# A minibinder for UPF0235 protein FEMY_05270, mutation by mutation

The surface that the binder covered on its target, the bacterial UPF0235 protein FEMY_05270, comprised a short helix near the C-terminus, the loop leading into it and the end of a neighboring helix. It mixed hydrophobic side chains with polar groups and exposed backbone.

Target sequence: MEFCRHESKTGAWVLTLHIQPGASRTEVVGKHGDALKIRLAAPPVDGRANQVLLRFLAEQFQLSLDAVELRSGLTGRHKRVALYGLGMVDPMKILLFNS

Starting binder, 92 residues: MKKGDKKIKKEVIKLIEEIKEKFKDDEALVKFFEEVLEALKKAKNLKELKKLGTRYLVAFGQVKAFKAKDRKEAYEKLLSAFNLVKEAIKKQ

Predicted complex (target, then binder):
Amino acid sequence: MEFCRHESKTGAWVLTLHIQPGASRTEVVGKHGDALKIRLAAPPVDGRANQVLLRFLAEQFQLSLDAVELRSGLTGRHKRVALYGLGMVDPMKILLFNS
Amino acid sequence: MKKGDKKIKKEVIKLIEEIKEKFKDDEALVKFFEEVLEALKKAKNLKELKKLGTRYLVAFGQVKAFKAKDRKEAYEKLLSAFNLVKEAIKKQ
Repeated sequence: MEFCRHESKTGAWVLTLHIQPGASRTEVVGKHGDALKIRLAAPPVDGRANQVLLRFLAEQFQLSLDAVELRSGLTGRHKRVALYGLGMVDPMKILLFNS
Repeated sequence: MKKGDKKIKKEVIKLIEEIKEKFKDDEALVKFFEEVLEALKKAKNLKELKKLGTRYLVAFGQVKAFKAKDRKEAYEKLLSAFNLVKEAIKKQ
């Protein structure tokens, strides 16, 4: 599914995300149109939500925060995030194992 | 360690040993699964086993030396072994 794409020239996996802040827990919800929906336990203040999102993804993949890059969506709920260091393993397999 | 947790740990170890034997001609996979086995033996509960599952499912993708023909099946078997831990946690 195209919300999770391997970028061959960098080796990164790029996630297309729909973010819903204000939740009681941070959790992966599932497909939401062309995106993966994630609820965030963060207030709907863009700086706080981005920080929570990137830390959550780093933790899910046991990557350093340096390996998780916000590519787009700084102020909106539709975001693209790059994950470096997963090699050829599909991040959806990891997210599903962790859920 | 609880008896139920110990039983799950032993079953996962047995499954990883079986994977290692199946792929014994792929030296990089053998070394990878030896590391998994060493870590599993140190785990003290299901939560630690689950964290090891995430760690090695991620690390698997980071090893470039695996033979391309072996990757898919080895990964599927690794995931299946650790899903025993996930299912055991859900039943508690």

Binder helices 3 and 4 lay across this patch. The binder's K50, L57, L79, F82 and K86 surrounded target F97, while binder V58 rested against target F61 and I94. Each step mutated the running best and was compared with it. All structures and binding effects here were computed, and none was tested experimentally.

## Step 1: Y75F

Y75F was predicted to strengthen binding to the target. The tyrosine on helix 4 had leaned against target V89 and K93, and phenylalanine kept the same partners. Removing the hydroxyl may have suited the ring to the valine and the lysine's hydrocarbon stem, although the contacts themselves showed no difference. The variant became the running best.

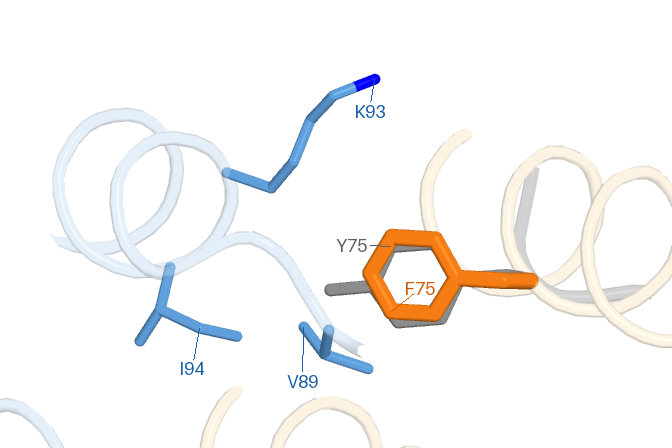
Y75F beside target V89, K93 and I94, with the old side chain in gray, the new one in orange and target residues in blue. Each close-up shows one of several predicted models, with close polar atoms joined by dashes; the description keeps to bonds found in a majority of the models.

## Step 2: Q62E

With Q62E, affinity was expected to stay about where it was. Binder Q62, on helix 3, had hydrogen-bonded to the backbone of target G85. Glutamate rested against G85 and bonded instead to the backbone of target L86 and G87. One way of holding this loop apparently served as well as the other, and the running best kept glutamine.

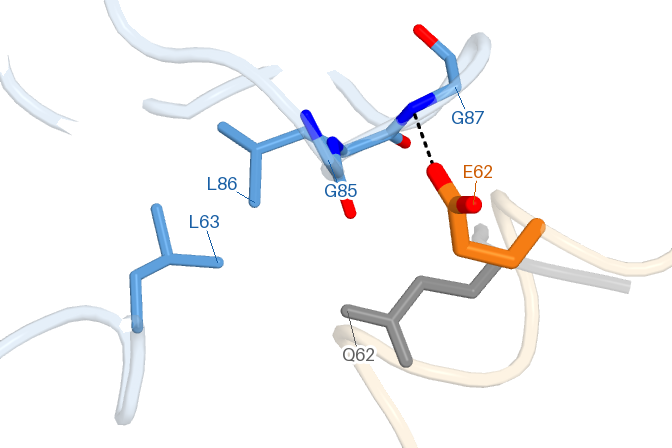
Q62E with target L63, G85, L86 and G87.

## Step 3: A43G

The prediction for A43G was essentially affinity-neutral. Neither residue at this binder loop position made lasting contact with the target. Elsewhere, binder K50 moved its hydrogen bond from the backbone of target F97 to that of N98, plausibly an even trade. The mutation was not kept.

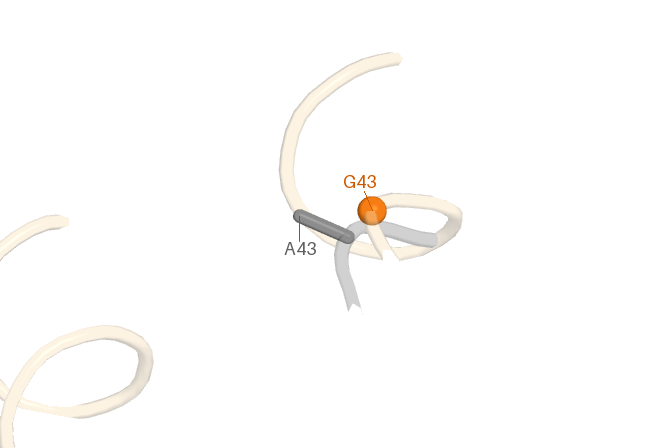
A43G, with no target residue near enough to be drawn.

## Step 4: K50S + L57E

In the K50S + L57E variant, predicted recognition of the target was far poorer. Both original helix 3 residues had touched target F97, and K50 had also hydrogen-bonded to its backbone. The variant could no longer be placed reliably on the target. Serine has little reach, and glutamate would put a charge against a hydrophobic ring, so either could have contributed. The pair was discarded.

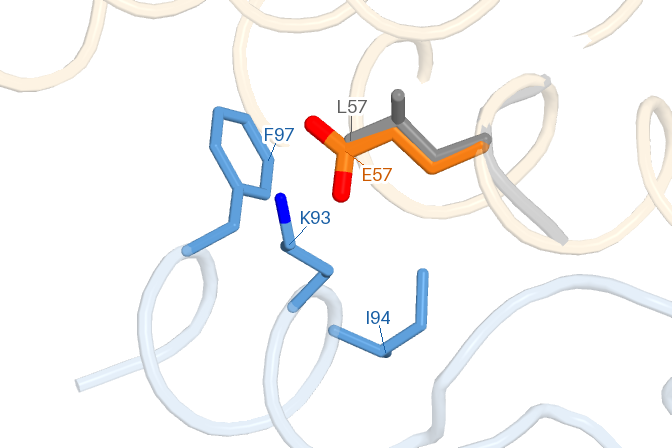
L57E, with the variant laid onto the earlier design's pose, beside target K93, I94 and F97.

## Step 5: L57I

Introducing L57I lowered modeled binding. Isoleucine still met target F97, as leucine had, and binder R71 gained a contact with target M88, so the contacts did not explain the decline. Isoleucine branches closer to the backbone, which suggested that shape mattered here as well as hydrophobicity. Leucine stayed.

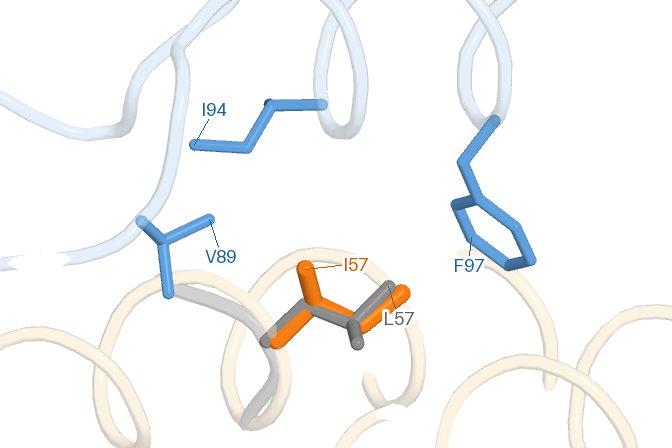
L57I with target V89, I94 and F97.

## Step 6: K86F

K86F was predicted to weaken binding greatly. This helix 4 lysine had lain along target F97 while hydrogen-bonding to the backbone of target L96. With phenylalanine, no dependable binding arrangement emerged. A ring can supply hydrophobic surface, but it probably could not replace a flexible chain tipped with a hydrogen-bond donor. The running best kept lysine.

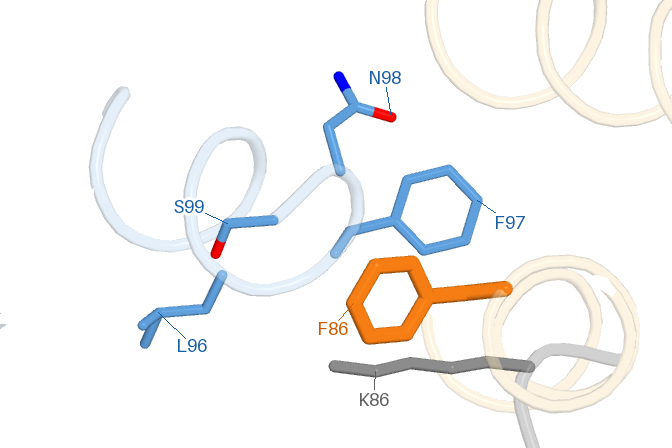
K86F with target L96, F97, N98 and S99.

## Step 7: F82L

With F82L, computed affinity stayed roughly level. Leucine took over the contact that this helix 4 phenylalanine had made with target F97, and binder K50 gained packing and a backbone hydrogen bond at target N98. An aromatic ring therefore seemed dispensable when another sizable hydrophobic group replaced it. The running best did not change.

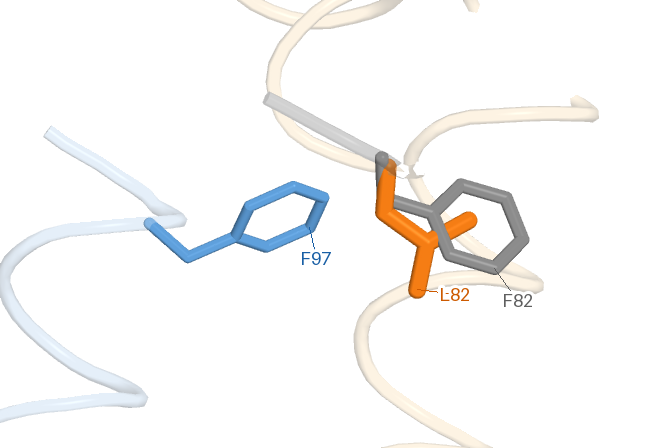
F82L beside target F97.

## Step 8: F82Q

The prediction for F82Q was strongly affinity-reducing. Where phenylalanine and leucine had both sat against target F97, glutamine left the binder's placement uncertain. Glutamine is close to leucine in size, which pointed to polarity as the cause: burying an amide is costly without partners to replace the water it loses. The mutation was dropped.

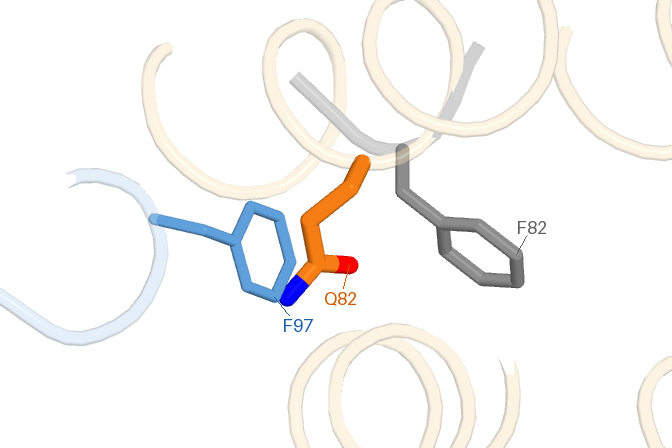
F82Q, with the variant superimposed on the earlier design's pose, beside target F97.

## Step 9: K50G + G61A

In the K50G + G61A variant, modeled recognition was much poorer. Glycine at binder position 50 lost the hydrogen bond to target F97 and only grazed that residue. Farther along helix 3, alanine pressed against target L86 and V89, where G61 had just brushed the loop.

The wider interface shifted too. Although some new packing appeared, binder Q62 and K86 lost their hydrogen bonds to the backbone of target G85 and L96, respectively. The new glycine may have loosened the helix, or the added methyl group may have crowded the loop. These effects could not be separated, and neither mutation was kept.

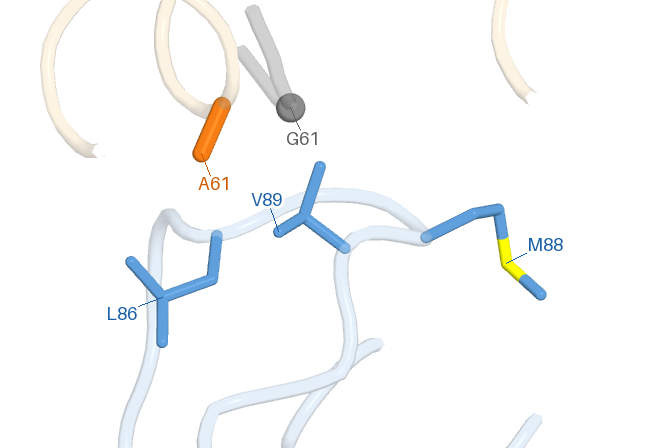
G61A with target L86, M88 and V89.

## Step 10: L79F

Introducing L79F left predicted binding about the same. The helix 4 leucine had touched target F97, whereas the larger ring also reached target K93 and L96, and binder R71 picked up target M88. There was apparently room for more bulk, but wider contact brought no clear benefit. Leucine remained in the running best.

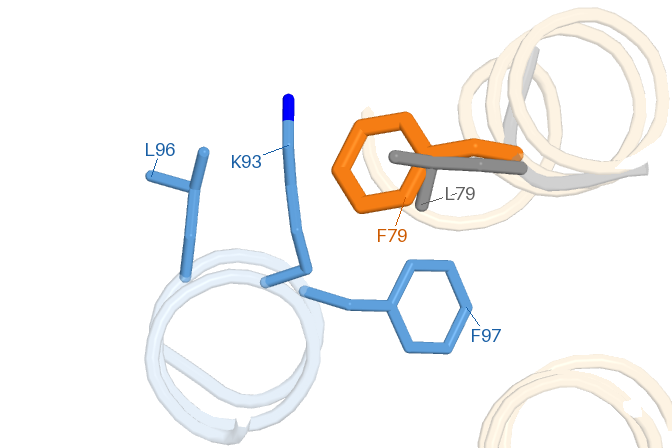
L79F with target K93, L96 and F97.

## Step 11: L79V + N83V

L79V + N83V weakened computed binding. On helix 4, valine at position 79 lost leucine's contact with target F97, while position 83 only skimmed that residue before and after. Binder K50 also lost its hydrogen bond to the F97 backbone. Insufficient reach at 79 was a plausible cause, though a contribution from N83V could not be excluded. Both were set aside.

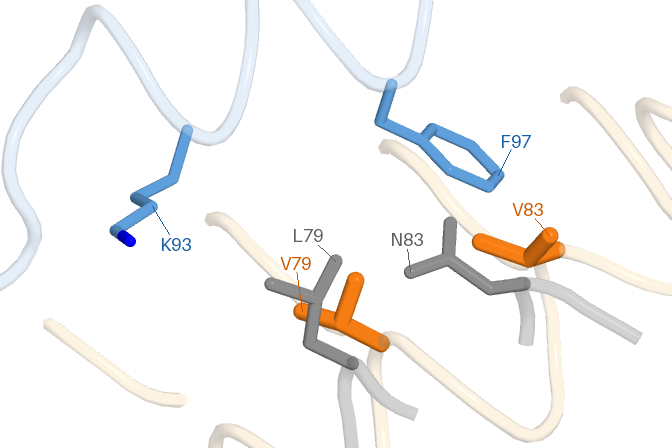
L79V + N83V with target K93 and F97.

## Step 12: A68L

With A68L, affinity was expected to increase. Neither alanine nor leucine at this helix 4 position touched the target consistently, so the contacts offered no explanation. The larger side chain might have improved packing within the binder and steadied its binding face. A68L joined Y75F in the running best.

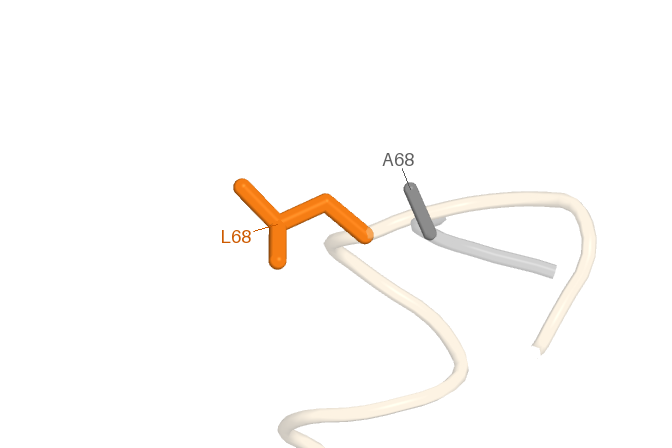
A68L, with no target residue close enough to appear.

## Step 13: L57R

The prediction for L57R was sharply affinity-reducing. Leucine had sat against target F97, but with arginine the binder found no convincing position on the target. Together with the isoleucine and glutamate variants, this suggested a closely fitted hydrophobic site that accommodated neither charge nor a different shape easily. Leucine was again retained.

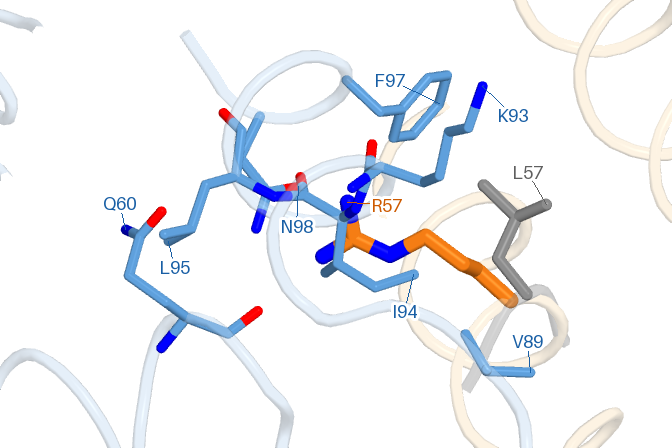
L57R, with the variant overlaid on the earlier design's pose, among target Q60, V89, K93, I94, L95, F97 and N98.

## Step 14: V58I + K72E

In the V58I + K72E variant, predicted recognition was better. On helix 3, V58 had contacted target F61, L86 and I94. Isoleucine kept F61 and I94 and exchanged L86 for target Q62. Position 72, on helix 4, had no persistent target contact with either charge.

Elsewhere, binder G61 formed a backbone-to-backbone hydrogen bond with target M88, and binder R71 also bonded to the M88 backbone, while the backbone of binder K51 released target Q62. The larger isoleucine may have adjusted how the helix sat, or the charge reversal may have helped orient neighboring R71. Neither mutation was tried alone, and both entered the running best.

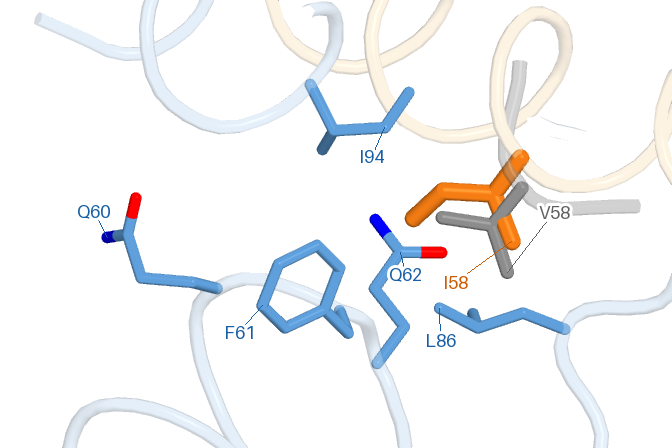
V58I with target Q60, F61, Q62, L86 and I94.

## Step 15: E76L

Introducing E76L lowered modeled binding severely. This helix 4 glutamate had formed a salt bridge with target K93, whereas leucine made no lasting target contact. The hydrogen bond from binder R71 to target M88 disappeared as well. Pairing with the lysine's charge probably helped hold helix 4 in place, which a hydrocarbon side chain could not do. Glutamate stayed.

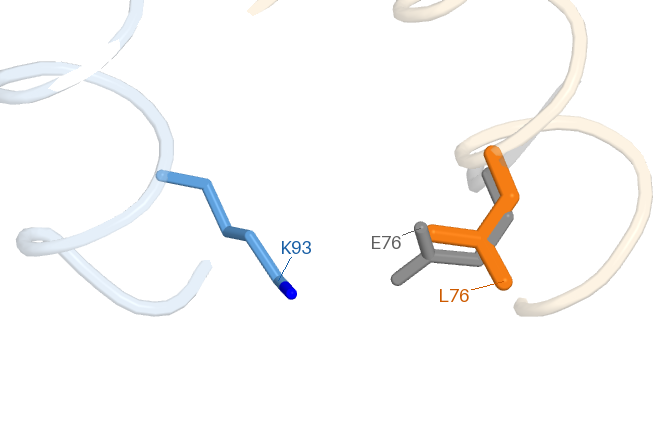
E76L beside target K93.

## Step 16: N83E

N83E was predicted to weaken binding. Like asparagine, glutamate made only glancing contact with target F97 from helix 4. Binder K50 gained a hydrogen bond to the backbone of target N98, but binder R71 lost its bond to target M88. The local contacts did not explain the result, though the added charge may have shifted the interface indirectly. The mutation was not carried forward.

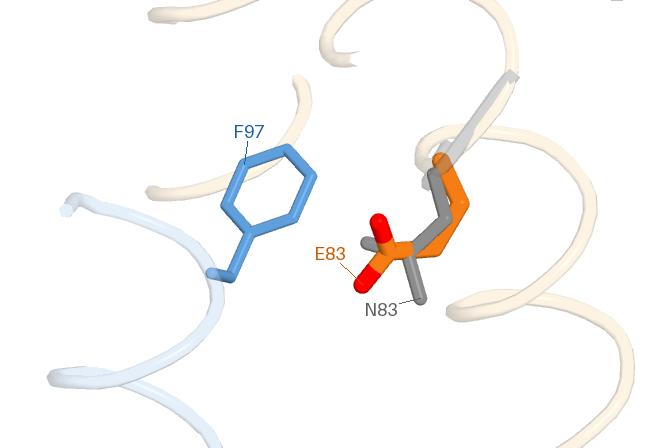
N83E beside target F97.

## Step 17: R55Y + R71V

With R55Y + R71V, affinity was expected to fall steeply. Position 55, on helix 3, scarcely reached target Q62 as either residue. On helix 4, R71 had lain against target M88 and hydrogen-bonded to its backbone, and the short, nonpolar valine did neither. That loss seemed the likelier cause, although the paired change could not establish it. The running best kept both arginines.

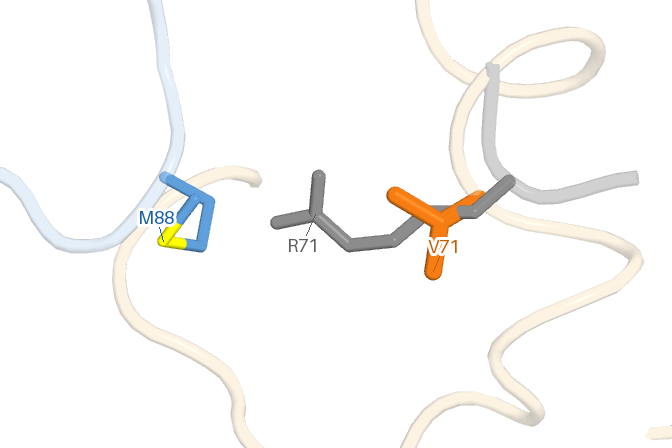
R71V beside target M88.

## The resulting design: V58I + A68L + K72E + Y75F

The best design overall was the one reached in step 14, and its predicted binding was far better than that of the starting binder. Its interface was modeled with confidence.

Final sequence: MKKGDKKIKKEVIKLIEEIKEKFKDDEALVKFFEEVLEALKKAKNLKELKKLGTRYLIAFGQVKAFKLKDREEAFEKLLSAFNLVKEAIKKQ

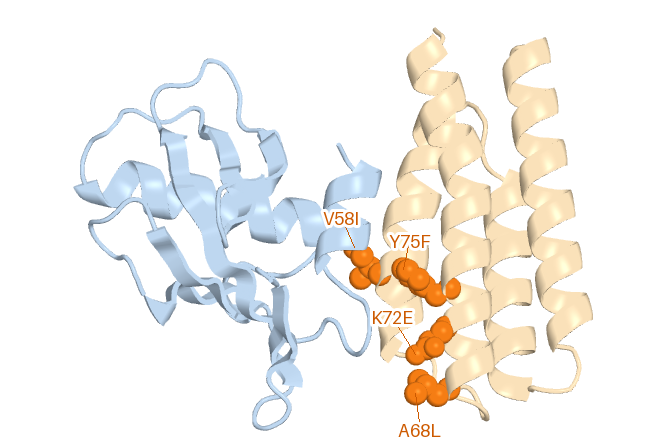
The whole final complex, with the target in pale blue, the binder in pale orange and the side chains that differ from the start as orange spheres.

## What this target wanted from a binder

The predictions favored a hydrophobic enclosure for target F97, built from leucine at binder position 57 and leucine or phenylalanine at 79 and 82. Lysines at binder positions 50 and 86 completed it, touching F97 while hydrogen-bonding to the target backbone. Nearby, phenylalanine was preferred to tyrosine at binder position 75, against target V89 and K93, and binder I58 covered target F61 and I94. That isoleucine was favored in combination with K72E, while binder L68 helped without steady target contact.

Around this core, the favored design held polar anchors. Binder E76 paired with target K93, binder G61 and R71 bonded to the backbone of target M88, and binder T54 bonded to target N98. Either glutamine or glutamate at binder position 62 could engage the target loop.

The predictions argued against arginine or isoleucine at binder position 57, a polar residue at 82, glutamate at 83, and hydrophobic replacements for E76 or K86. Less certainly, because the evidence came from paired mutations, they also disfavored enlarging binder G61 or shortening binder K50, R71 or L79.